# Fitting a minibinder to an HxlR-type helix-turn-helix protein

This site poses a problem of mixed chemistry: arginines, a lysine and several acids lie among aromatic and aliphatic side chains, so a binder must cover greasy patches without stranding the charges beside them. The target is a bacterial HTH hxlR-type domain-containing protein, and the binder is a helical chain of 67 residues. All structures and changes in binding here are computed, and none has been checked by experiment.

Target sequence: MDITDSAFCPRYHRAVEVIGKRWTGAILRAMLLDVTRFADLRSVVPGLSDRMLTERLKELQDEGIVERIVHAETPVRIEYRLTEKGHELHDAVYALSRWADRWIPLEIST

Starting binder: SDEMLDKLKEFAKEYDIDIEEEEIEEFAENEEFRIIFESFMENGLDEENLDDFYEAFMYFEILLEEQ

Predicted complex (target, then binder):
């Protein structure tokens, strides 16, 4: 069955429900720029709390987009890395960023 | 009887980690958490790995809440 024959595309809808949650797009964009450490991800996304970042990363891990890696170093080191599935979001994130640069005004205050 | 459980309670207090005693017992039963915690205990905390230490507690607290 070719879902492109329908105005409603279930797989597209689910993808948007996953990556369109609050903060998720910003986290993915940072990770596509090779930010892998929890503290660094928090620092590059303004207003993101530790709790929210952890929840979003766990959700992305459950979707197979992100993997949490515990390195057996001295002491252990923890990284979050995009999987192959996650890296394939590059073009979608880039296209959305270009669309946003054209159409979304920058709000400076409120 | 679990010496790790006592150390975990002590560290949670020392590092001001907001965790309930029942959750501490659940953490001590999790194999991955034990491996991570033992690594930090054996090798110590420094300014570069402290964020990973706090991340571990937050991660497993969320796992518990999902159950």
């Amino acid at each position: 069955m070719d879902i492109t024959d329908s105005a409603f595309c279930p797989r597209y809808h689910r993808a948007v429900e996953v990556i369109g949650k609050r903060w998720t797009g910003a986290i993915l964009r940072a990770m596509l720029l090779d930010v892998t450490r929890f503290a660094d991800l928090r620092s590059v996304v303004p207003g993101l709390s530790d709790r929210m970042l952890t929840e979003r990363l766990k959700e992305l891990q459950d979707e197979g987009i992100v993997e949490r890696i515990v390195h057996a170093e001295t002491p252990v080191r923890i990284e979050y890395r995009l999987t192959e599935k996650g890296h394939e979001l590059h073009d979608a994130v880039y296209a959305l960023s270009r669309w946003a640069d054209r159409w979304i005004p920058l709000e400076i205050s409120t | 009887s679990d010496e790790m459980l006592d150390k975990l309670k002590e560290f949670a207090k020392e590092y001001d980690i907001d965790i309930e005693e029942e959750e501490i017992e659940e953490f001590a039963e999790n194999e991955e958490f034990r491996i991570i915690f033992e690594s930090f205990m054996e090798n110590g905390l420094d300014e570069e790995n402290l964020d990973d230490f706090y991340e571990a507690f937050m991660y497993f607290e969320i796992l518990l809440e999902e159950q």

Each candidate is built from and compared with the reference, the best design up to that point. Residues belong to the binder unless marked as the target's.

## Helix 4 and the target's strands

Q: Estimate whether K9->L with E55->A improves, impairs or maintains binding.

A: It likely impairs it, and no reliable complex emerges. K9, in helix 1, has no lasting target contact. E55, in helix 4, lies against target F38, I78 and Y80, forms a salt bridge with target R68 and hydrogen-bonds to target Y80. Alanine can make neither polar bond, the likelier source of the loss.

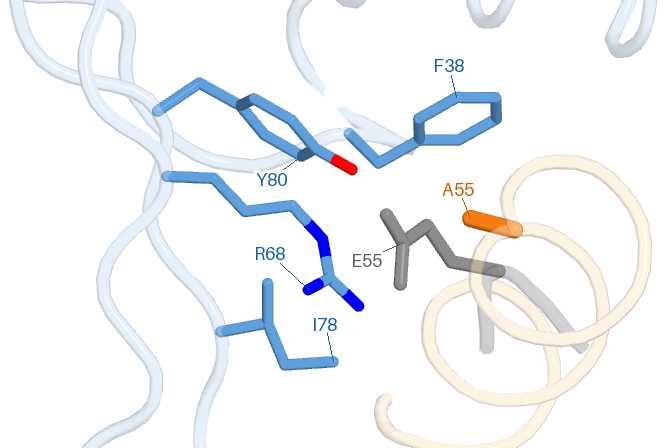
E55->A beside target F38, R68, I78 and Y80, with the old side chain gray, the new one orange and target residues blue. The close-ups each come from a single predicted structure, whose polar contacts are dashed; only those that persist from model to model count as bonds in the text.

Q: Is binding preserved, improved or reduced following S39->P and D52->N?

A: Reduced, by prediction, with the binder's placement uncertain. S39, in helix 3, hydrogen-bonds to the backbone of target V76. D52, in helix 4, pairs with target R37 and bonds to the backbone of target I78. Proline lacks the hydroxyl and strains helices, while asparagine lacks the charge; either could be responsible.

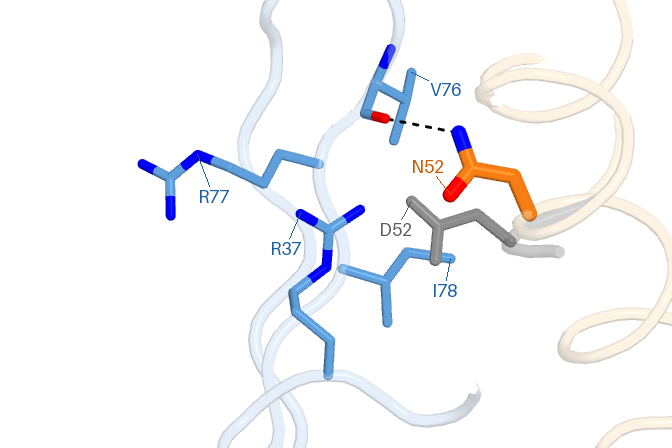
D52->N near target R37, V76, R77 and I78.

Q: Is the E55->M, E66->M candidate expected to bind less well than the reference?

A: Yes, much weaker binding is predicted, and the model settles on no clear arrangement. Methionine could offer packing, but it cannot replace E55's salt bridge to target R68 or that of E66, at the end of helix 4, to target K58.

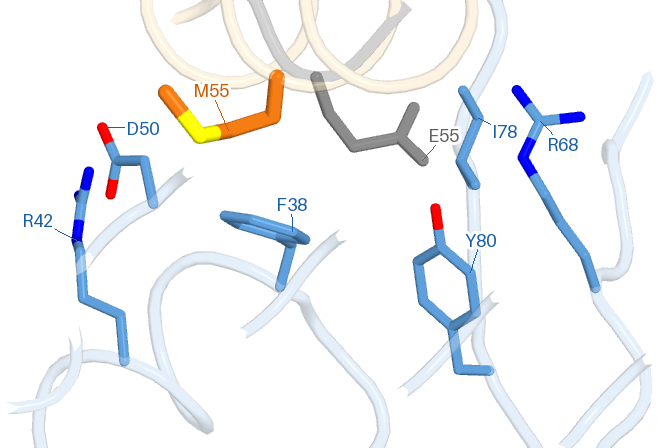
E55->M among target F38, R68, I78 and Y80.

## The rim of the site

Q: After N49->V and E61->Q, how well is this binder predicted to bind?

A: Probably far better than before, and this candidate becomes the reference. Both positions are in helix 4. Valine, like asparagine, rests on target P75, and a nonpolar side chain plausibly suits that ring better. Position 61 has no persistent contact on either side of this comparison, though glutamine removes a charge from a very acidic binder. Elsewhere, E48 gains a salt bridge to target R37, I36 shifts from target V70 to I78, and F40 leaves the target's loop. The credit cannot be divided between the replacements.

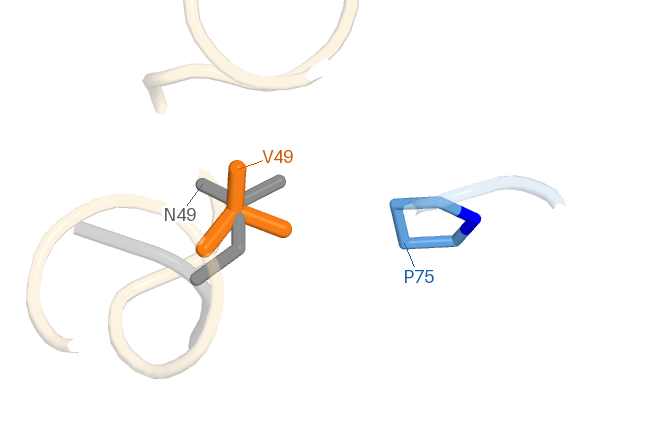
N49->V next to target P75.

Q: Does D46->N with D51->E improve binding?

A: No, predicted binding is much worse. Loop position 46 stays clear of the target. In helix 4, the longer E51 still touches target A39 and adds a salt bridge to target R42, while helix 3 packing shifts. These contacts do not readily explain so large a drop.

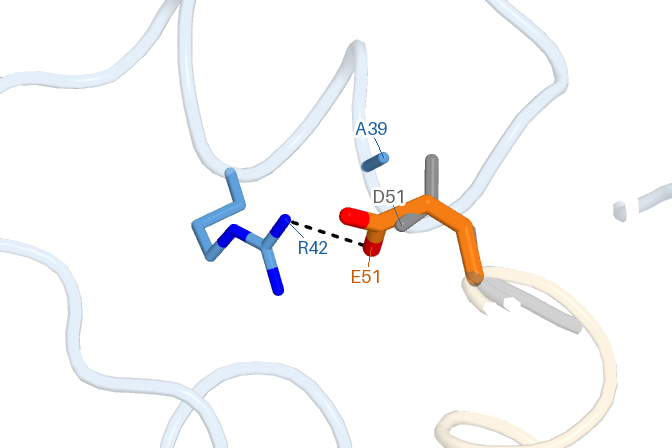
D51->E beside target A39 and R42.

## The middle and end of helix 4

Q: What happens to binding in the D51->E, E55->G candidate?

A: It likely falls sharply, leaving no dependable model of the complex. Glycine gives up all of E55's side-chain contacts and tends to loosen a helix. D51->E, beside target A39, also appears in the previous candidate, so glycine cannot take sole blame.

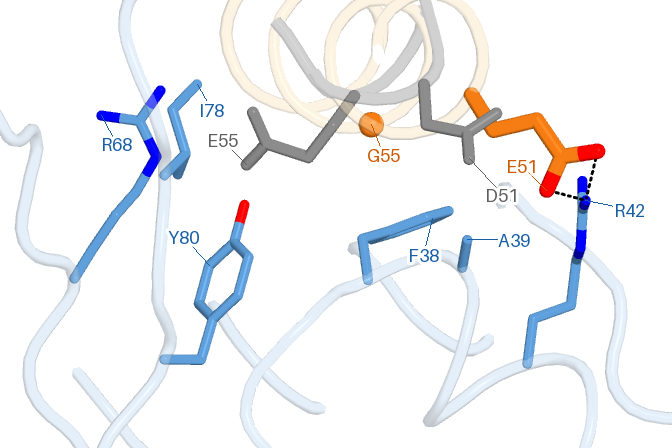
E55->G and D51->E near target F38, A39, R42, R68 and Y80.

Q: Estimate whether L63->M with E65->M improves, impairs or maintains binding.

A: It likely impairs it greatly. L63's packing against target K58 and E65's salt bridge to target R51 both dwindle to glancing contacts, and Y54 loses its hold on target D50. Flexible, neutral methionines seem to secure this end of the helix poorly.

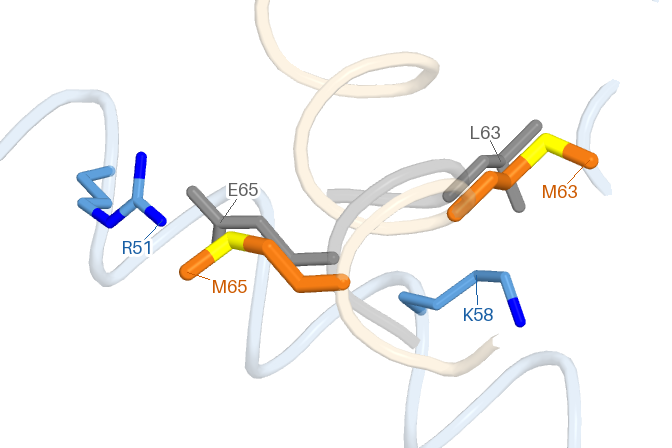
E65->M and L63->M beside target R51 and K58.

Q: Is binding preserved, improved or reduced following E55->Y and E65->D?

A: Greatly reduced in the prediction, which cannot place the binder reliably. Tyrosine brings a bulky, neutral ring where E55 pairs with target R68. Aspartate keeps the charge facing target R51 but shortens its reach.

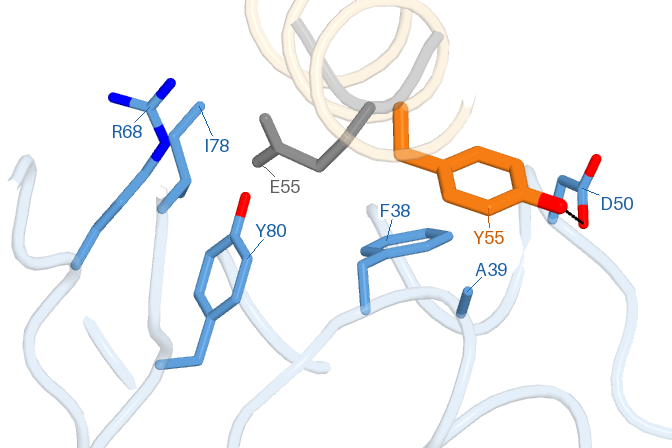
E55->Y among target F38, R68, I78 and Y80.

Q: Is the E55->A, E65->A candidate predicted to bind less well than the reference?

A: Yes, far weaker binding is expected. A55 keeps only the contact with target F38, and A65 no longer engages the target. Alanine favors helices, so the cost probably lies in the missing interactions, including the salt bridges to target R68 and R51.

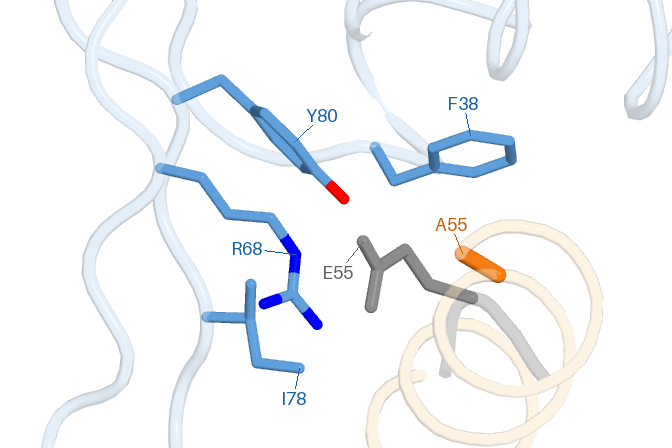
E55->A facing target F38, R68, I78 and Y80.

Q: After V49->F, Y54->H and E55->D, how well is this binder expected to bind?

A: Probably much less well than before. F49 still meets target P75, and H54 retains tyrosine's hydrogen bond to target D50. D55 keeps target F38 and Y80 but loses R68 and I78. This suggests that glutamate's length matters as well as its charge, although the other replacements may contribute.

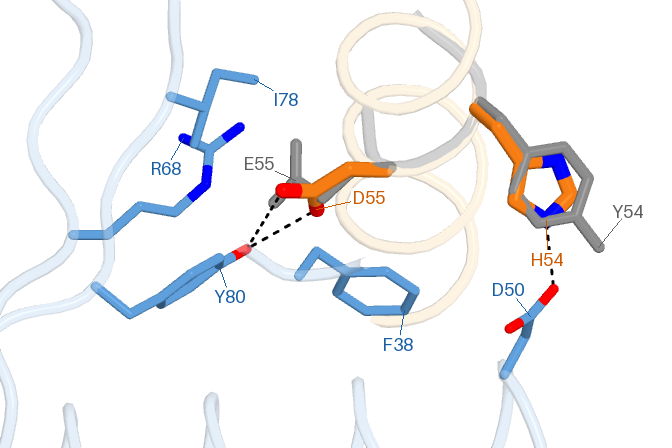
E55->D and Y54->H near target F38, D50, R68, I78 and Y80.

## Helices 3 and 4 side by side

Q: Does E32->R with N43->V improve binding?

A: No, it is predicted to make binding much worse. In helix 3, E32 pairs with target R68 and touches target V70; arginine does neither, plausibly because like charges repel. V43 keeps target P75 and adds T74, but neighboring packing rearranges and E48 loses target R37.

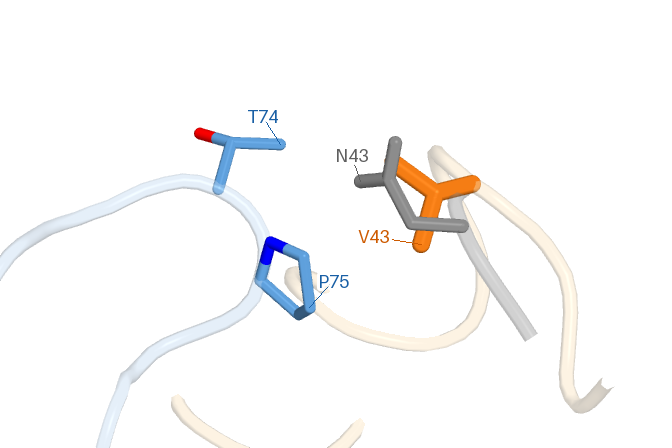
N43->V beside target T74 and P75.

Q: What happens to binding in the D52->S, Y54->W, E55->L candidate?

A: It likely drops steeply, and no convincing docked structure results. Serine and leucine remove the acids that pair with target R37 and R68, while tryptophan lacks the hydroxyl that tyrosine can offer target D50. Any of these losses could matter.

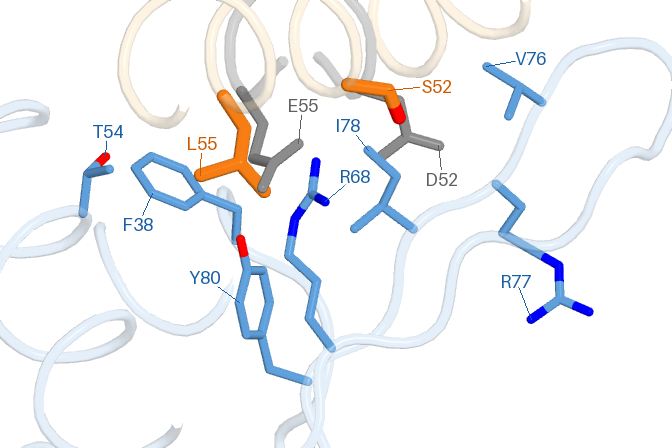
E55->L and D52->S near target F38, R68, I78 and Y80.

Q: Estimate whether I35->M, M58->L and I62->V together improve, impair or maintain binding.

A: They likely improve it, and this candidate becomes the reference. In helix 3, M35 packs against target V76, which isoleucine only grazes. In helix 4, L58 trades target R51 for F38 while keeping D50 and T54. The smaller V62 retains target T54 and K58 but releases R51 and E55. Better matching of nonpolar surfaces is a reasonable explanation, though no replacement is tested alone.

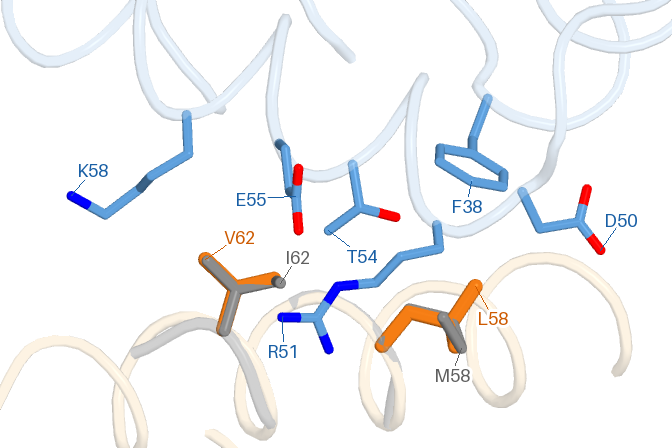
I62->V and M58->L facing target F38, R51, T54 and K58.

Q: Is binding preserved, improved or reduced following M35->H, E48->S and L63->M?

A: Much reduced, according to the model. The more polar H35 only brushes target V76, S48 loses the salt bridge to target R37, and M63 leaves target K58. D52 also loses its backbone hydrogen bond to target I78, so the weakening appears spread across the interface.

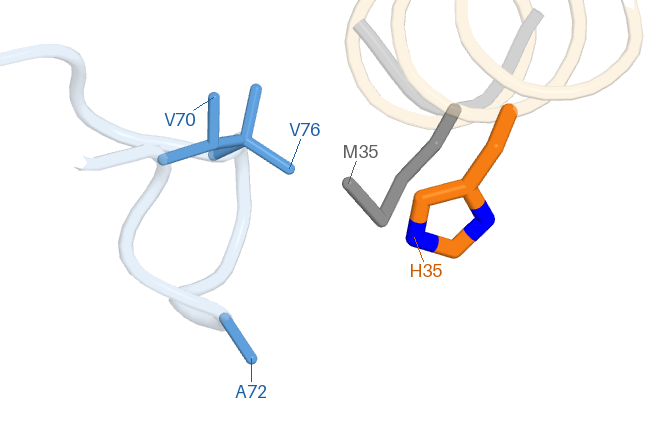
M35->H near target V70, A72 and V76.

## Facing the target's helices

Q: Is the E48->D, Y54->K candidate expected to bind less well than the reference?

A: Yes, substantially weaker binding is predicted. D48 loses target R37, presumably for lack of reach. Lysine might seem a natural partner for target D50, yet K54 makes no lasting contact, whereas tyrosine both packs and hydrogen-bonds there.

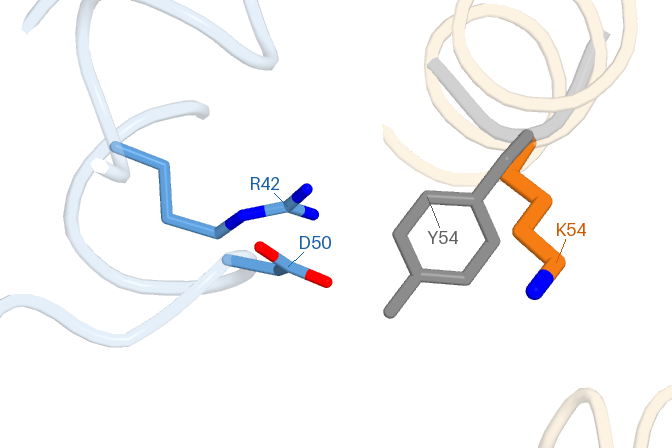
Y54->K near target R42 and D50.

Q: After L58->H and E65->D, how well is this binder predicted to bind?

A: Probably far less well than before. H58 keeps target D50 and T54 but loses F38. D65 still pairs with target R51, while Y54 and Y59 lose their hydrogen bonds to the target. Histidine may fit leucine's nonpolar spot poorly, though the shorter acid could also shift the helix.

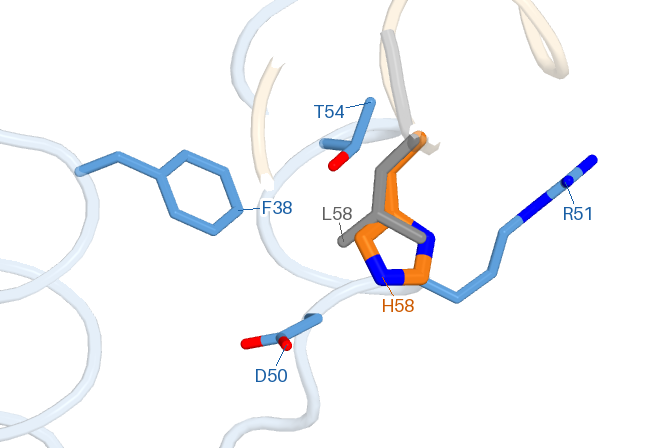
L58->H among target F38, D50, R51 and T54.

Q: Does N30->D with Y59->W and L63->E improve binding?

A: No, predicted binding is worse. Loop position 30 stays away from the target. Y59 rests on target R68 and hydrogen-bonds to target Q61; tryptophan loses that bond while spreading over target L57, K58, Q61, R68 and Y80. E63 touches target K58 without forming a salt bridge. The wider packing may not repay the lost bond and added charges.

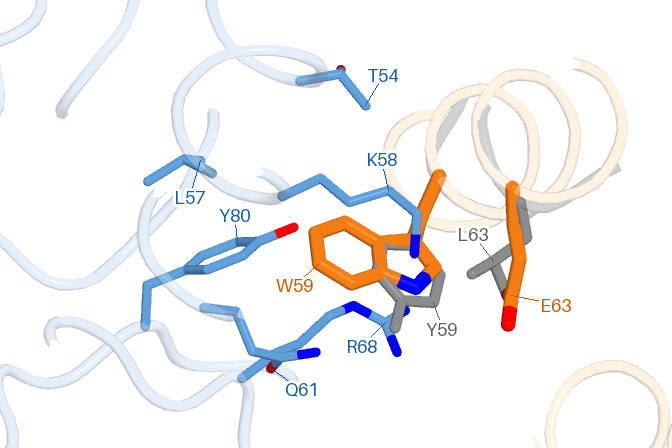
Y59->W and L63->E near target L57, K58, Q61, R68 and Y80.

Q: What happens to binding in the Y59->E, Q61->W, L63->A candidate?

A: It likely goes far down, with the binding geometry left unresolved. Glutamate removes the ring lying on target R68, and alanine offers target K58 little surface. The binder's Q61 hydrogen-bonds to target R51 in this reference, a role tryptophan is ill suited to fill.

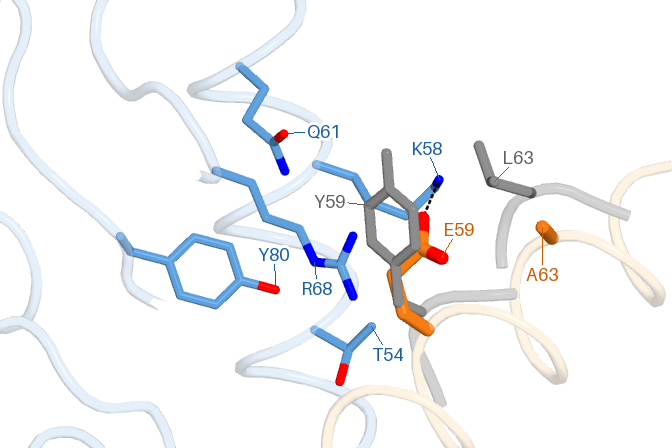
Y59->E and L63->A facing target K58, Q61 and R68.

## The whole interface

The best design carries I35->M, N49->V, M58->L, E61->Q and I62->V. Its interface is modelled with confidence, and it is predicted to bind far better than the starting binder.

Final binder: SDEMLDKLKEFAKEYDIDIEEEEIEEFAENEEFRMIFESFMENGLDEEVLDDFYEAFLYFQVLLEEQ

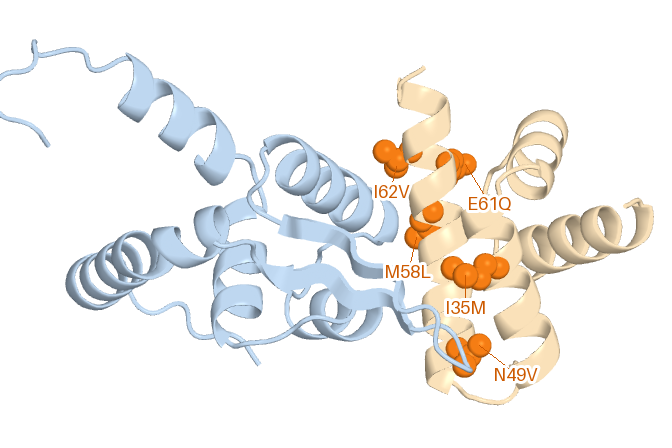
The final complex, with the target pale blue, the binder pale orange and side chains that differ from the start as orange spheres.

Because replacements always come in groups, the lessons for single positions are inferences. The predictions favor acids that reach the target's basic residues: E55 and E32 for target R68, D52 and E48 for target R37, E65 for target R51, and E66 for target K58. The case is strongest for E55, since every candidate replacing it fares worse.

They also favor nonpolar side chains of moderate size: M35 on target V76, V49 on target P75, L58 on target F38, and V62 and L63 along target K58. Hydrogen bonds complete the fit, from S39 and D52 to the target's backbone, Y54 to target D50, Y59 to target Q61, and the binder's Q61 to target R51.

The predictions argue against neutralizing, reversing or shortening the paired acids, putting histidine on the nonpolar patches, and assuming that an extra salt bridge or a larger ring must help.